Student: What is the target?

Tutor: A bacterial protein of the ribonuclease HI family, whose members typically cut RNA in RNA–DNA hybrids. The site is a helical face and a neighboring loop.

Student: The binder is a 79-residue miniprotein, and these are the sequences.

Target: MSDKFIVYSDGGSRNNPGPAAAAAIVEGVAYGQYLGVATNNEAEYQGVILALKKLKQVLGARRAKESLVEARMDSQLIARQLSGIYRIEEPGLKPLFVDAWNLSHFDFKKVEFVYVPRAENKRADAEVNRILDAESK

Starting binder: MIILDTEGLSPEDKEIFLELAEKYEDKIKKFIRVLGYDEDDDVEITLERDDDGPYLAVWLFEEEEEDEEPFVAYRKVRR

Computed backbone of the complex, before any changes:
């Protein structure tokens, strides 16, 4: 029986494109990263990548490969692209999609990408805003 | 067109390559479709190795980019 882990991610930019940040909630811990100038969708993808990388670090590579993951995000577009349902229209997202895809298919037993409403993603959203507020001083 | 490049592979590695390609065919097709490639686009798959063992590399060529290296995206599979 494989263990199942839930991670949350978010990303956003001010002025799209503009100052951007990504965030992940992994095993109750918030992680964040300032991205410089990026679009909202680029930041959302960076959030997914951050969440999976941090979960792999927490579990270790061998345990991660045996684990089921539910990656939750408040972007239906990104969740459907990573699930193989939607095509990518923005060329700048393709390298980020490849990174997230490789993490999900190589480092874990299975990753499901799930849309959740913003109200269910508050901690990740708050971390994004905390980083962007700090950078705007 | 999806091209399985077996040039230079030993008989053992060719067997591994074809087994992996068959096993992951649906995932590879989803991957390239999301990236905007279809049956008329050139997509090459090679068997590569790193410290973790053999894996399939998917090479996606953008004809409009002069200096574009083949974009490698893929699965690592441990034997």
């Amino acid at each position: 029986m494989s263990d199942k882990f839930i991670v949350y991610s978010d990303g956003g930019s001010r002025n799209n494109p503009g100052p951007a940040a990504a965030a992940a909630i992994v095993e109750g811990v918030a992680y964040g990263q300032y991205l410089g100038v990026a679009t909202n969708n680029e930041a959302e993808y960076q959030g997914v990548i951050l969440a999976l990388k941090k979960l792999k670090q927490v579990l270790g590579a061998r345990r991660a490969k045996e684990s089921l993951v539910e990656a939750r995000m408040d972007s239906q577009l990104i969740a459907r692209q990573l699930s193989g349902i939607y095509r990518i229209e923005e060329p700048g997202l393709k390298p980020l999609f490849v990174d997230a895809w490789n993490l999900s298919h190589f480092d874990f037993k299975k990753v499901e990408f799930v849309y959740v409403p913003r109200a269910e993603n508050k901690r990740a959203d708050a971390e994004v805003n905390r980083i962007l507020d700090a950078e705007s001083k | 067109m999806i091209i399985l490049d077996t040039e230079g592979l030993s008989p053992e590695d060719k067997e591994i390559f074809l087994e992996l390609a068959e096993k992951y065919e649906d995932k590879i097709k989803k991957f390239i479709r999301v990236l905007g490639y279809d049956e008329d686009d050139d997509v090459e798959i090679t068997l590569e190795r790193d410290d973790d063992g053999p894996y399939l590399a998917v090479w996606l060529f953008e004809e409009e980019e002069e200096d574009e290296e083949p974009f490698v995206a893929y699965r690592k599979v441990r034997r």

How do they meet?

Tutor: The binder's first helix lies against the target's Gly84, Ile88, Lys94, Phe97, Val98, Trp101 and His105. Its fourth strand and the following loop reach the target's Val98 and Phe106. All structures and outcomes here are computed, with no binding measurements behind them. Each design mutates the baseline, meaning the best binder so far.

Student: What's the binding verdict on Lys27Leu with Lys30Val?

Tutor: Favorable: stronger predicted binding, so this becomes the baseline. In the first helix, Leu27 keeps lysine's contact with the target's His105 and adds Trp101. Lys30 only grazed the target's Ser83 and Trp101, whereas Val30 rests on Gly84. The binder's Arg33 also gains a hydrogen bond to that glycine's backbone. Closer nonpolar packing may help, but neither mutation can take the credit alone.

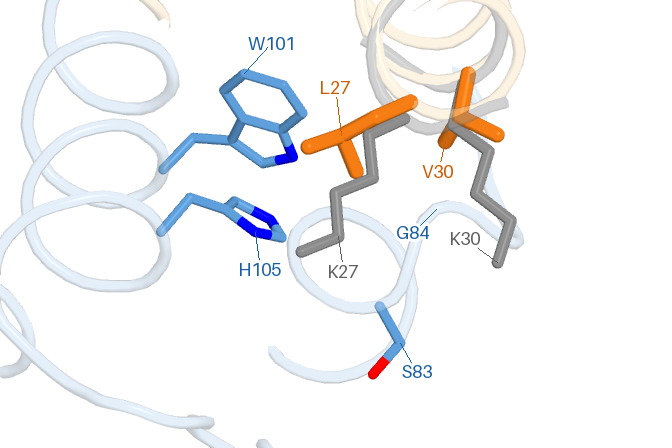
Lys27Leu and Lys30Val near the target's Ser83, Gly84, Trp101 and His105, with old side chains gray, new ones orange and target residues blue. Throughout, dashed lines are the polar contacts of just the one model drawn; some don't hold up in repeat predictions, and the text doesn't count them.

Student: Is Leu27Ala a help, a hindrance, or neither?

Tutor: A predicted hindrance. Alanine loses the target's His105 and hardly reaches Trp101, suggesting this position needs a longer side chain.

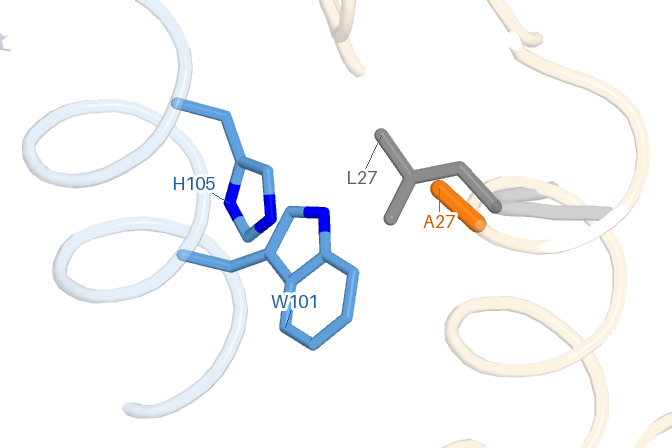
Leu27Ala beside the target's Trp101 and His105.

Student: Could Leu35Gly with Arg75Gln weaken the interaction?

Tutor: Yes, it likely weakens it greatly. No reliable bound arrangement emerges. Leu35, in the first helix, nestled against the target's Lys94, Phe97 and Val98, while Arg75, in the fourth strand, only brushed Phe106. Losing leucine's packing is the likelier cause, though the pair doesn't isolate it.

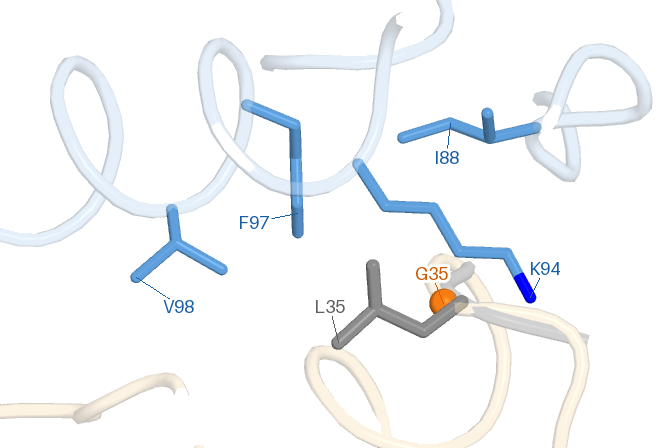
Leu35Gly with the target's Ile88, Lys94, Phe97 and Val98.

Student: Val34Ala: tighter, looser, or the same?

Tutor: Much looser in the prediction, again without a dependable pose. This helix valine touched the target's Gly84, Ile88 and Phe97 and made a backbone hydrogen bond with Ile88. Its two methyl groups probably fill space that alanine leaves empty.

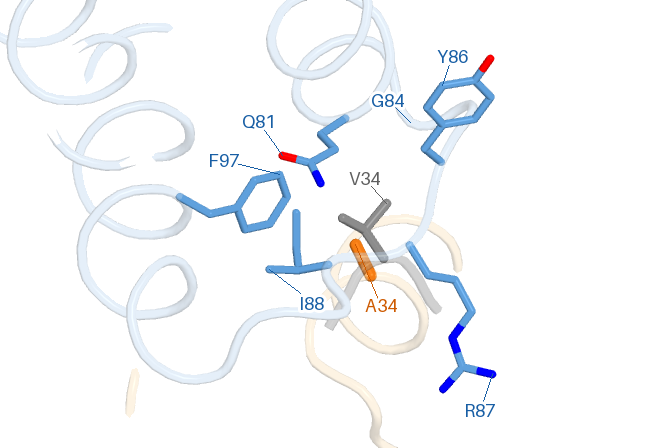
Val34Ala amid the target's Gly84, Ile88 and Phe97.

Student: Imagine changing only Arg75Met. How would affinity compare?

Tutor: Higher predicted affinity, and the mutation is kept. Arginine skimmed the target's Phe106; methionine lies against Trp101, plausibly a good match of flexible nonpolar chain and aromatic ring. The pose also shifts: the backbones of the binder's Tyr74 and Lys76 hydrogen-bond to the target's Asn102, and Lys76 meets Phe106.

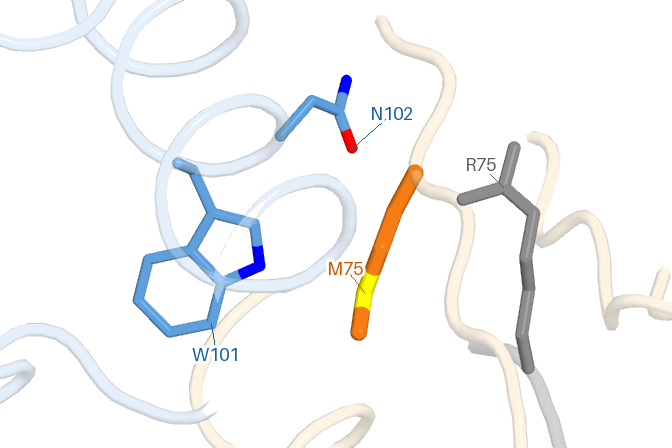
Arg75Met near the target's Trp101 and Asn102, with the old binder laid onto the new pose.

Student: Is Val77Arg an upgrade?

Tutor: No, a predicted downgrade. This loop valine had slight contact with the target's Phe106, and arginine finds no steady partner. Despite gains along the strand, the binder's Lys76 loses its bond to Asn102 and Arg78 leaves Phe106, so the loop may be unsettled.

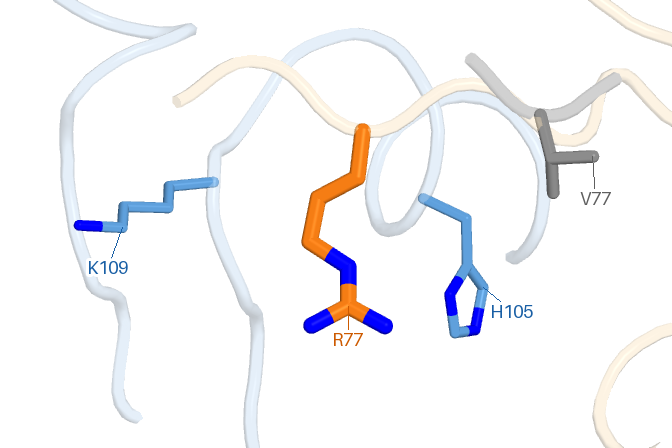
Val77Arg near the target's His105 and Lys109, with the old binder laid onto the new pose.

Student: What's the verdict on Tyr74Pro?

Tutor: Very favorable: much stronger predicted binding, and a new baseline. Proline keeps the strand's backbone bond to the target's Asn102 and adds packing on Val98. The binder's Phe71 also reaches Val98, Lys76 settles against Asn102, and Arg78 against Lys65, although Asp52 loses its salt bridge to that lysine. Proline's rigid ring may hold the strand in a shape suited to this helix.

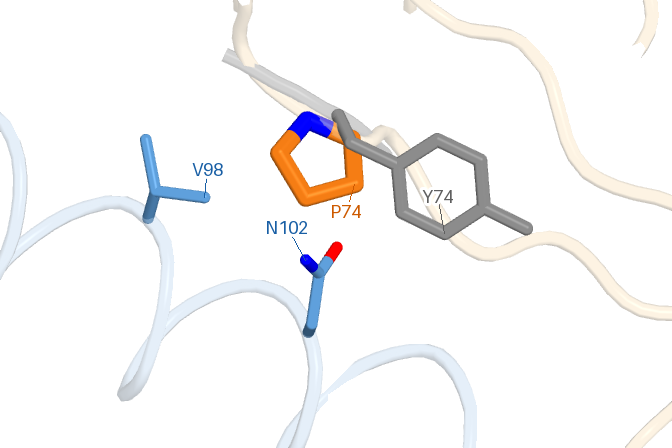
Tyr74Pro beside the target's Val98 and Asn102.

Student: Would Tyr37Asp help, hinder, or do neither?

Tutor: It is predicted to hinder badly. This loop tyrosine just grazed the target's Arg87 and Lys94. Aspartate forms a salt bridge with Lys94, but the binder's Phe71 leaves Lys94 and Val98, and Pro74 leaves Val98. The new charge pair apparently can't repay that disturbance.

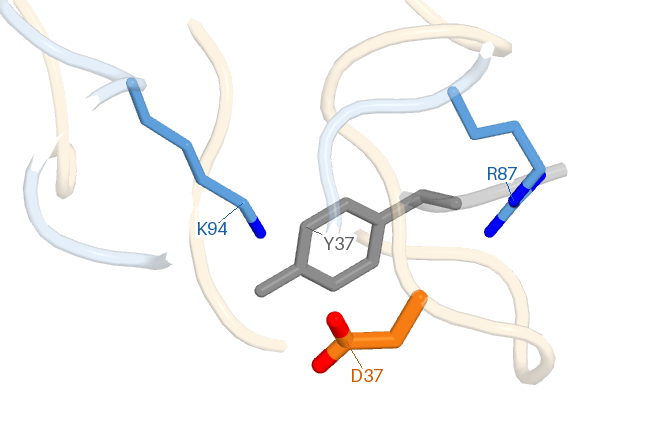
Tyr37Asp near the target's Arg87 and Lys94.

Student: Could Lys76Tyr weaken the interaction?

Tutor: Unlikely; predicted binding stays similar, and the baseline stands. Tyrosine preserves this loop position's backbone bond and packing with the target's Asn102. It loses Phe106, evidently at little cost.

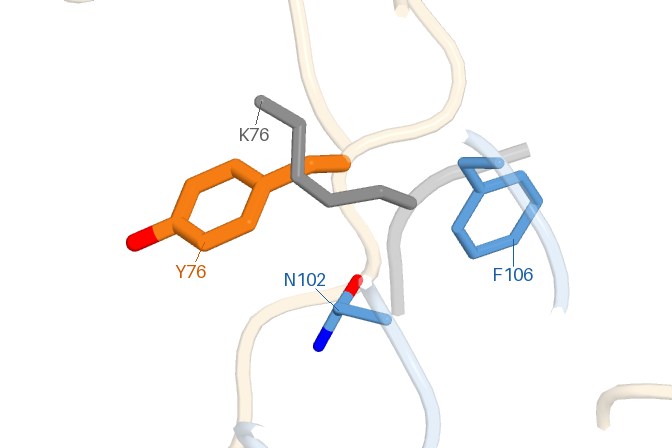
Lys76Tyr beside the target's Asn102 and Phe106.

Student: And Lys76Ser: tighter, looser, or the same?

Tutor: Looser, as modelled. Serine likewise holds the target's Asn102 and loses Phe106, but now the binder's Arg78 also lets go of Lys65 and Phe106. That indirect loss may be what matters.

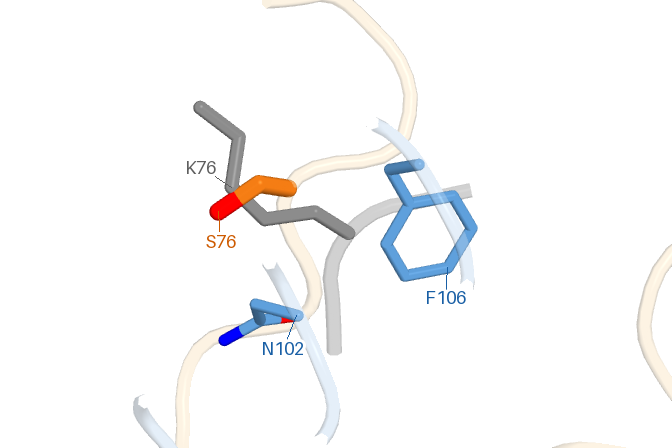
Lys76Ser beside the target's Asn102 and Phe106.

Student: With Lys76Phe alone, how would affinity compare?

Tutor: Far lower predicted affinity. Phenylalanine touches the target's Asn102 and Phe106, but the backbone bond disappears, the binder's Pro74 leaves Val98, and Arg78 leaves Lys65. The contacts don't reveal why it behaves so differently from tyrosine, only a hydroxyl larger.

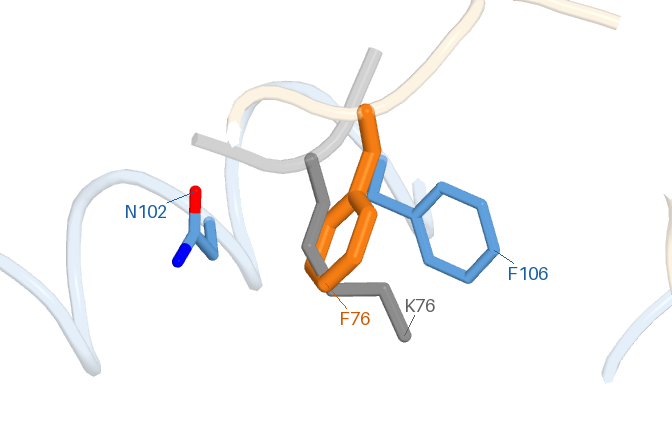
Lys76Phe beside the target's Asn102 and Phe106.

Student: Is Leu35Lys an upgrade?

Tutor: No, a steep predicted downgrade, with no trustworthy pose. Leucine hydrogen-bonded through its backbone to the target's Lys94 and packed against it, Phe97 and Val98. Lysine would bring a positive charge into a greasy patch beside another lysine, probably a poor fit on both counts.

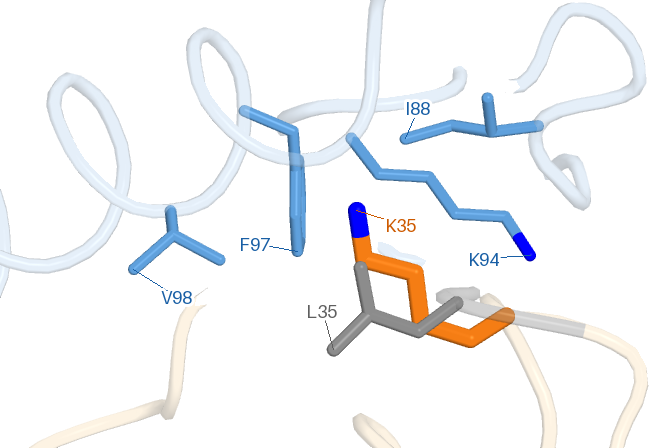
Leu35Lys laid onto the earlier design's pose, near the target's Ile88, Lys94, Phe97 and Val98.

Student: What's the verdict on Phe71Val with Met75Ile?

Tutor: Very unfavorable: much weaker predicted binding. In the fourth strand, Phe71 covered the target's Lys94, Pro95 and Val98; valine makes no lasting contact. Met75, by now only brushing Asn102, gives way to an isoleucine touching Val98 and Trp101, while the binder's Pro74 loses Val98. Removing the broad ring looks costly, but the two effects can't be separated.

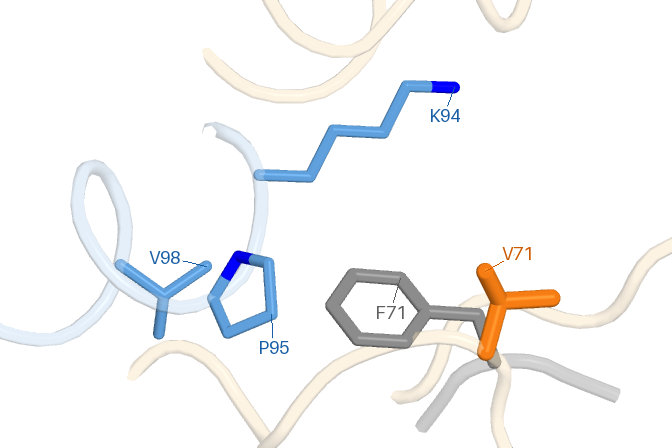
Phe71Val near the target's Lys94, Pro95 and Val98.

Student: Is Val34Ser a help, a hindrance, or neither?

Tutor: A major predicted hindrance. Serine retains the backbone bond to the target's Ile88 and touches Phe97, but loses packing on Gly84 and Ile88. The binder's Phe71 and Pro74 also slip off Val98. As with alanine, the missing nonpolar bulk seems responsible.

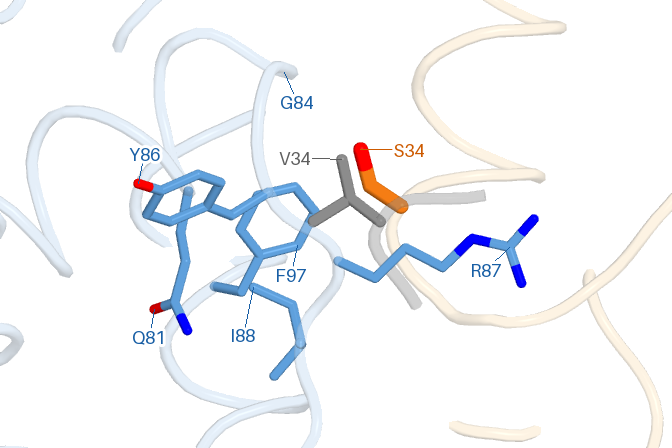
Val34Ser amid the target's Gly84, Ile88 and Phe97.

Student: Could Phe31Pro weaken the interaction?

Tutor: Yes, it likely weakens it severely. Phenylalanine spanned the target's Phe97, Val98 and Trp101; proline misses Val98. The binder's Val30 also loses Trp101, and Pro74 loses Val98. Besides being smaller, proline lacks the backbone NH a helix needs, so it may distort this one.

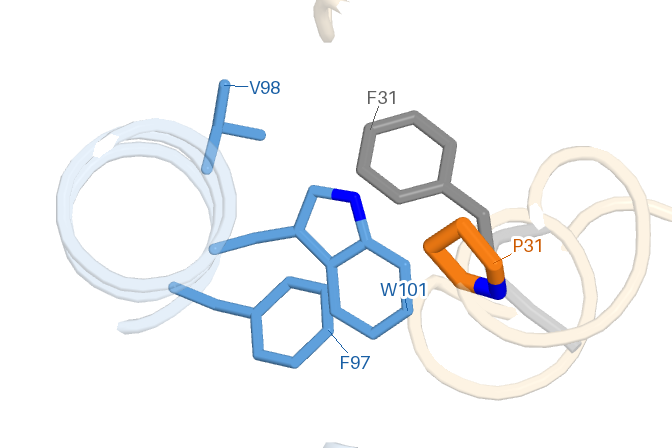
Phe31Pro against the target's Phe97, Val98 and Trp101.

Student: Lys76Ile: tighter, looser, or the same?

Tutor: Predicted to be looser. As with serine, the target's Asn102 stays engaged, Phe106 is lost, and the binder's Arg78 leaves Lys65 and Phe106. Position 76 seems to matter through how it seats its neighbors.

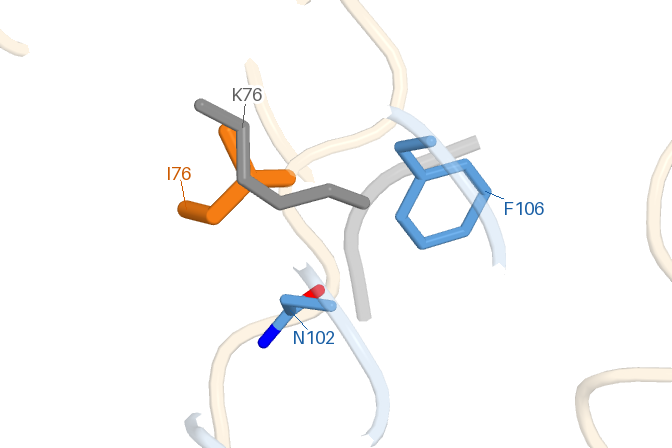
Lys76Ile beside the target's Asn102 and Phe106.

Student: Suppose the only mutation is Tyr37Ala. How would affinity compare?

Tutor: Much lower predicted affinity. Alanine gives up tyrosine's faint contacts with the target's Arg87 and Lys94 and, as with aspartate, the binder's Phe71 and Pro74 leave Val98. Such slight direct contacts don't explain the damage; tyrosine may support the binder's own shape.

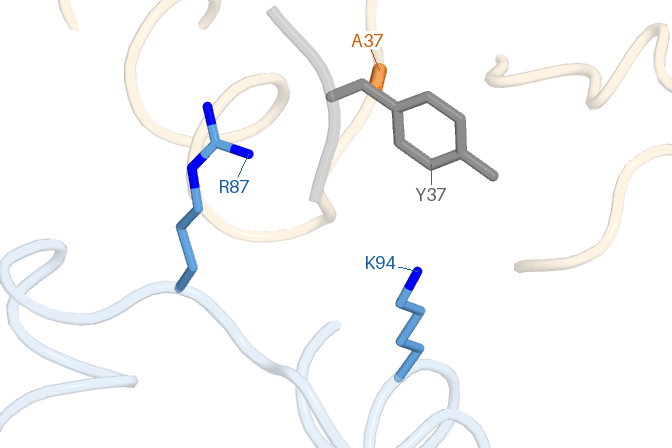
Tyr37Ala near the target's Arg87 and Lys94.

Student: Is Asp38Glu with Pro74Ala an upgrade?

Tutor: No, a large predicted downgrade. Neither acid at loop position 38 contacts the target steadily. Ala74 keeps the backbone bond to the target's Asn102 but loses Val98, and the contacts that the binder's Phe71, Lys76 and Arg78 gained with proline vanish. That points to position 74, though Asp38Glu may contribute.

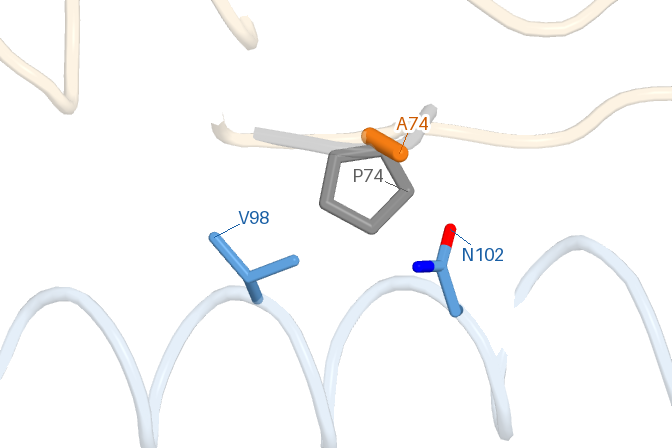
Pro74Ala beside the target's Val98 and Asn102.

Student: What's the verdict on Leu27Lys?

Tutor: Favorable: stronger predicted binding, so it is kept. Restoring the original lysine gives up the target's Trp101 but keeps packing on His105 and adds a hydrogen bond to it. The binder's Arg78 also bonds to the backbone of the target's Phe106. Length plus a polar tip seems to suit this spot. The earlier paired gain may therefore have come from Val30, though the surroundings have since changed.

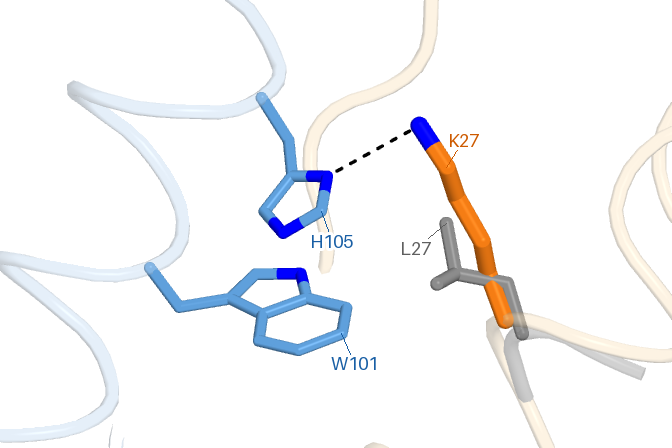
Leu27Lys beside the target's Trp101 and His105.

Student: Which design is best overall?

Tutor: That one, carrying Lys30Val, Tyr74Pro and Arg75Met relative to the start. Its predicted binding is far stronger, and its interface is modelled with confidence.

Final binder: MIILDTEGLSPEDKEIFLELAEKYEDKIKVFIRVLGYDEDDDVEITLERDDDGPYLAVWLFEEEEEDEEPFVAPMKVRR

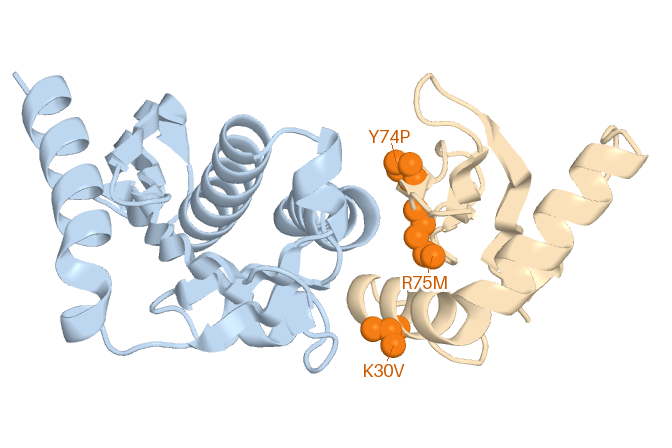
The final complex, with the target pale blue, the binder pale orange and side chains that differ from the start as orange spheres.

Student: So what does this target want from a binder?

Tutor: The predictions favor a nonpolar core over the target's Ile88, Phe97, Val98 and Trp101. The binder's helix supplies it with a broad ring at 31, valine at 34 and leucine at 35, flanked by Val30. Its strand adds Phe71 and a rigid Pro74 on Val98, and does better with methionine than arginine at 75.

Around that core, they favor hydrogen bonds: from the binder's backbone at 34 to the target's Ile88, at 35 to Lys94, and at 74 and 76 to Asn102. The binder's long, polar Lys27 reaches His105, and its Arg78 reaches the target's backbone at Lys65, Phe106 and Phe108. Position 76 does best with lysine or tyrosine.

They disfavor shrinking or charging the core, proline at 31, arginine at 77, and small replacements for Tyr37. Above all, they disfavor pulling the strand off the target's Val98, even in exchange for a salt bridge.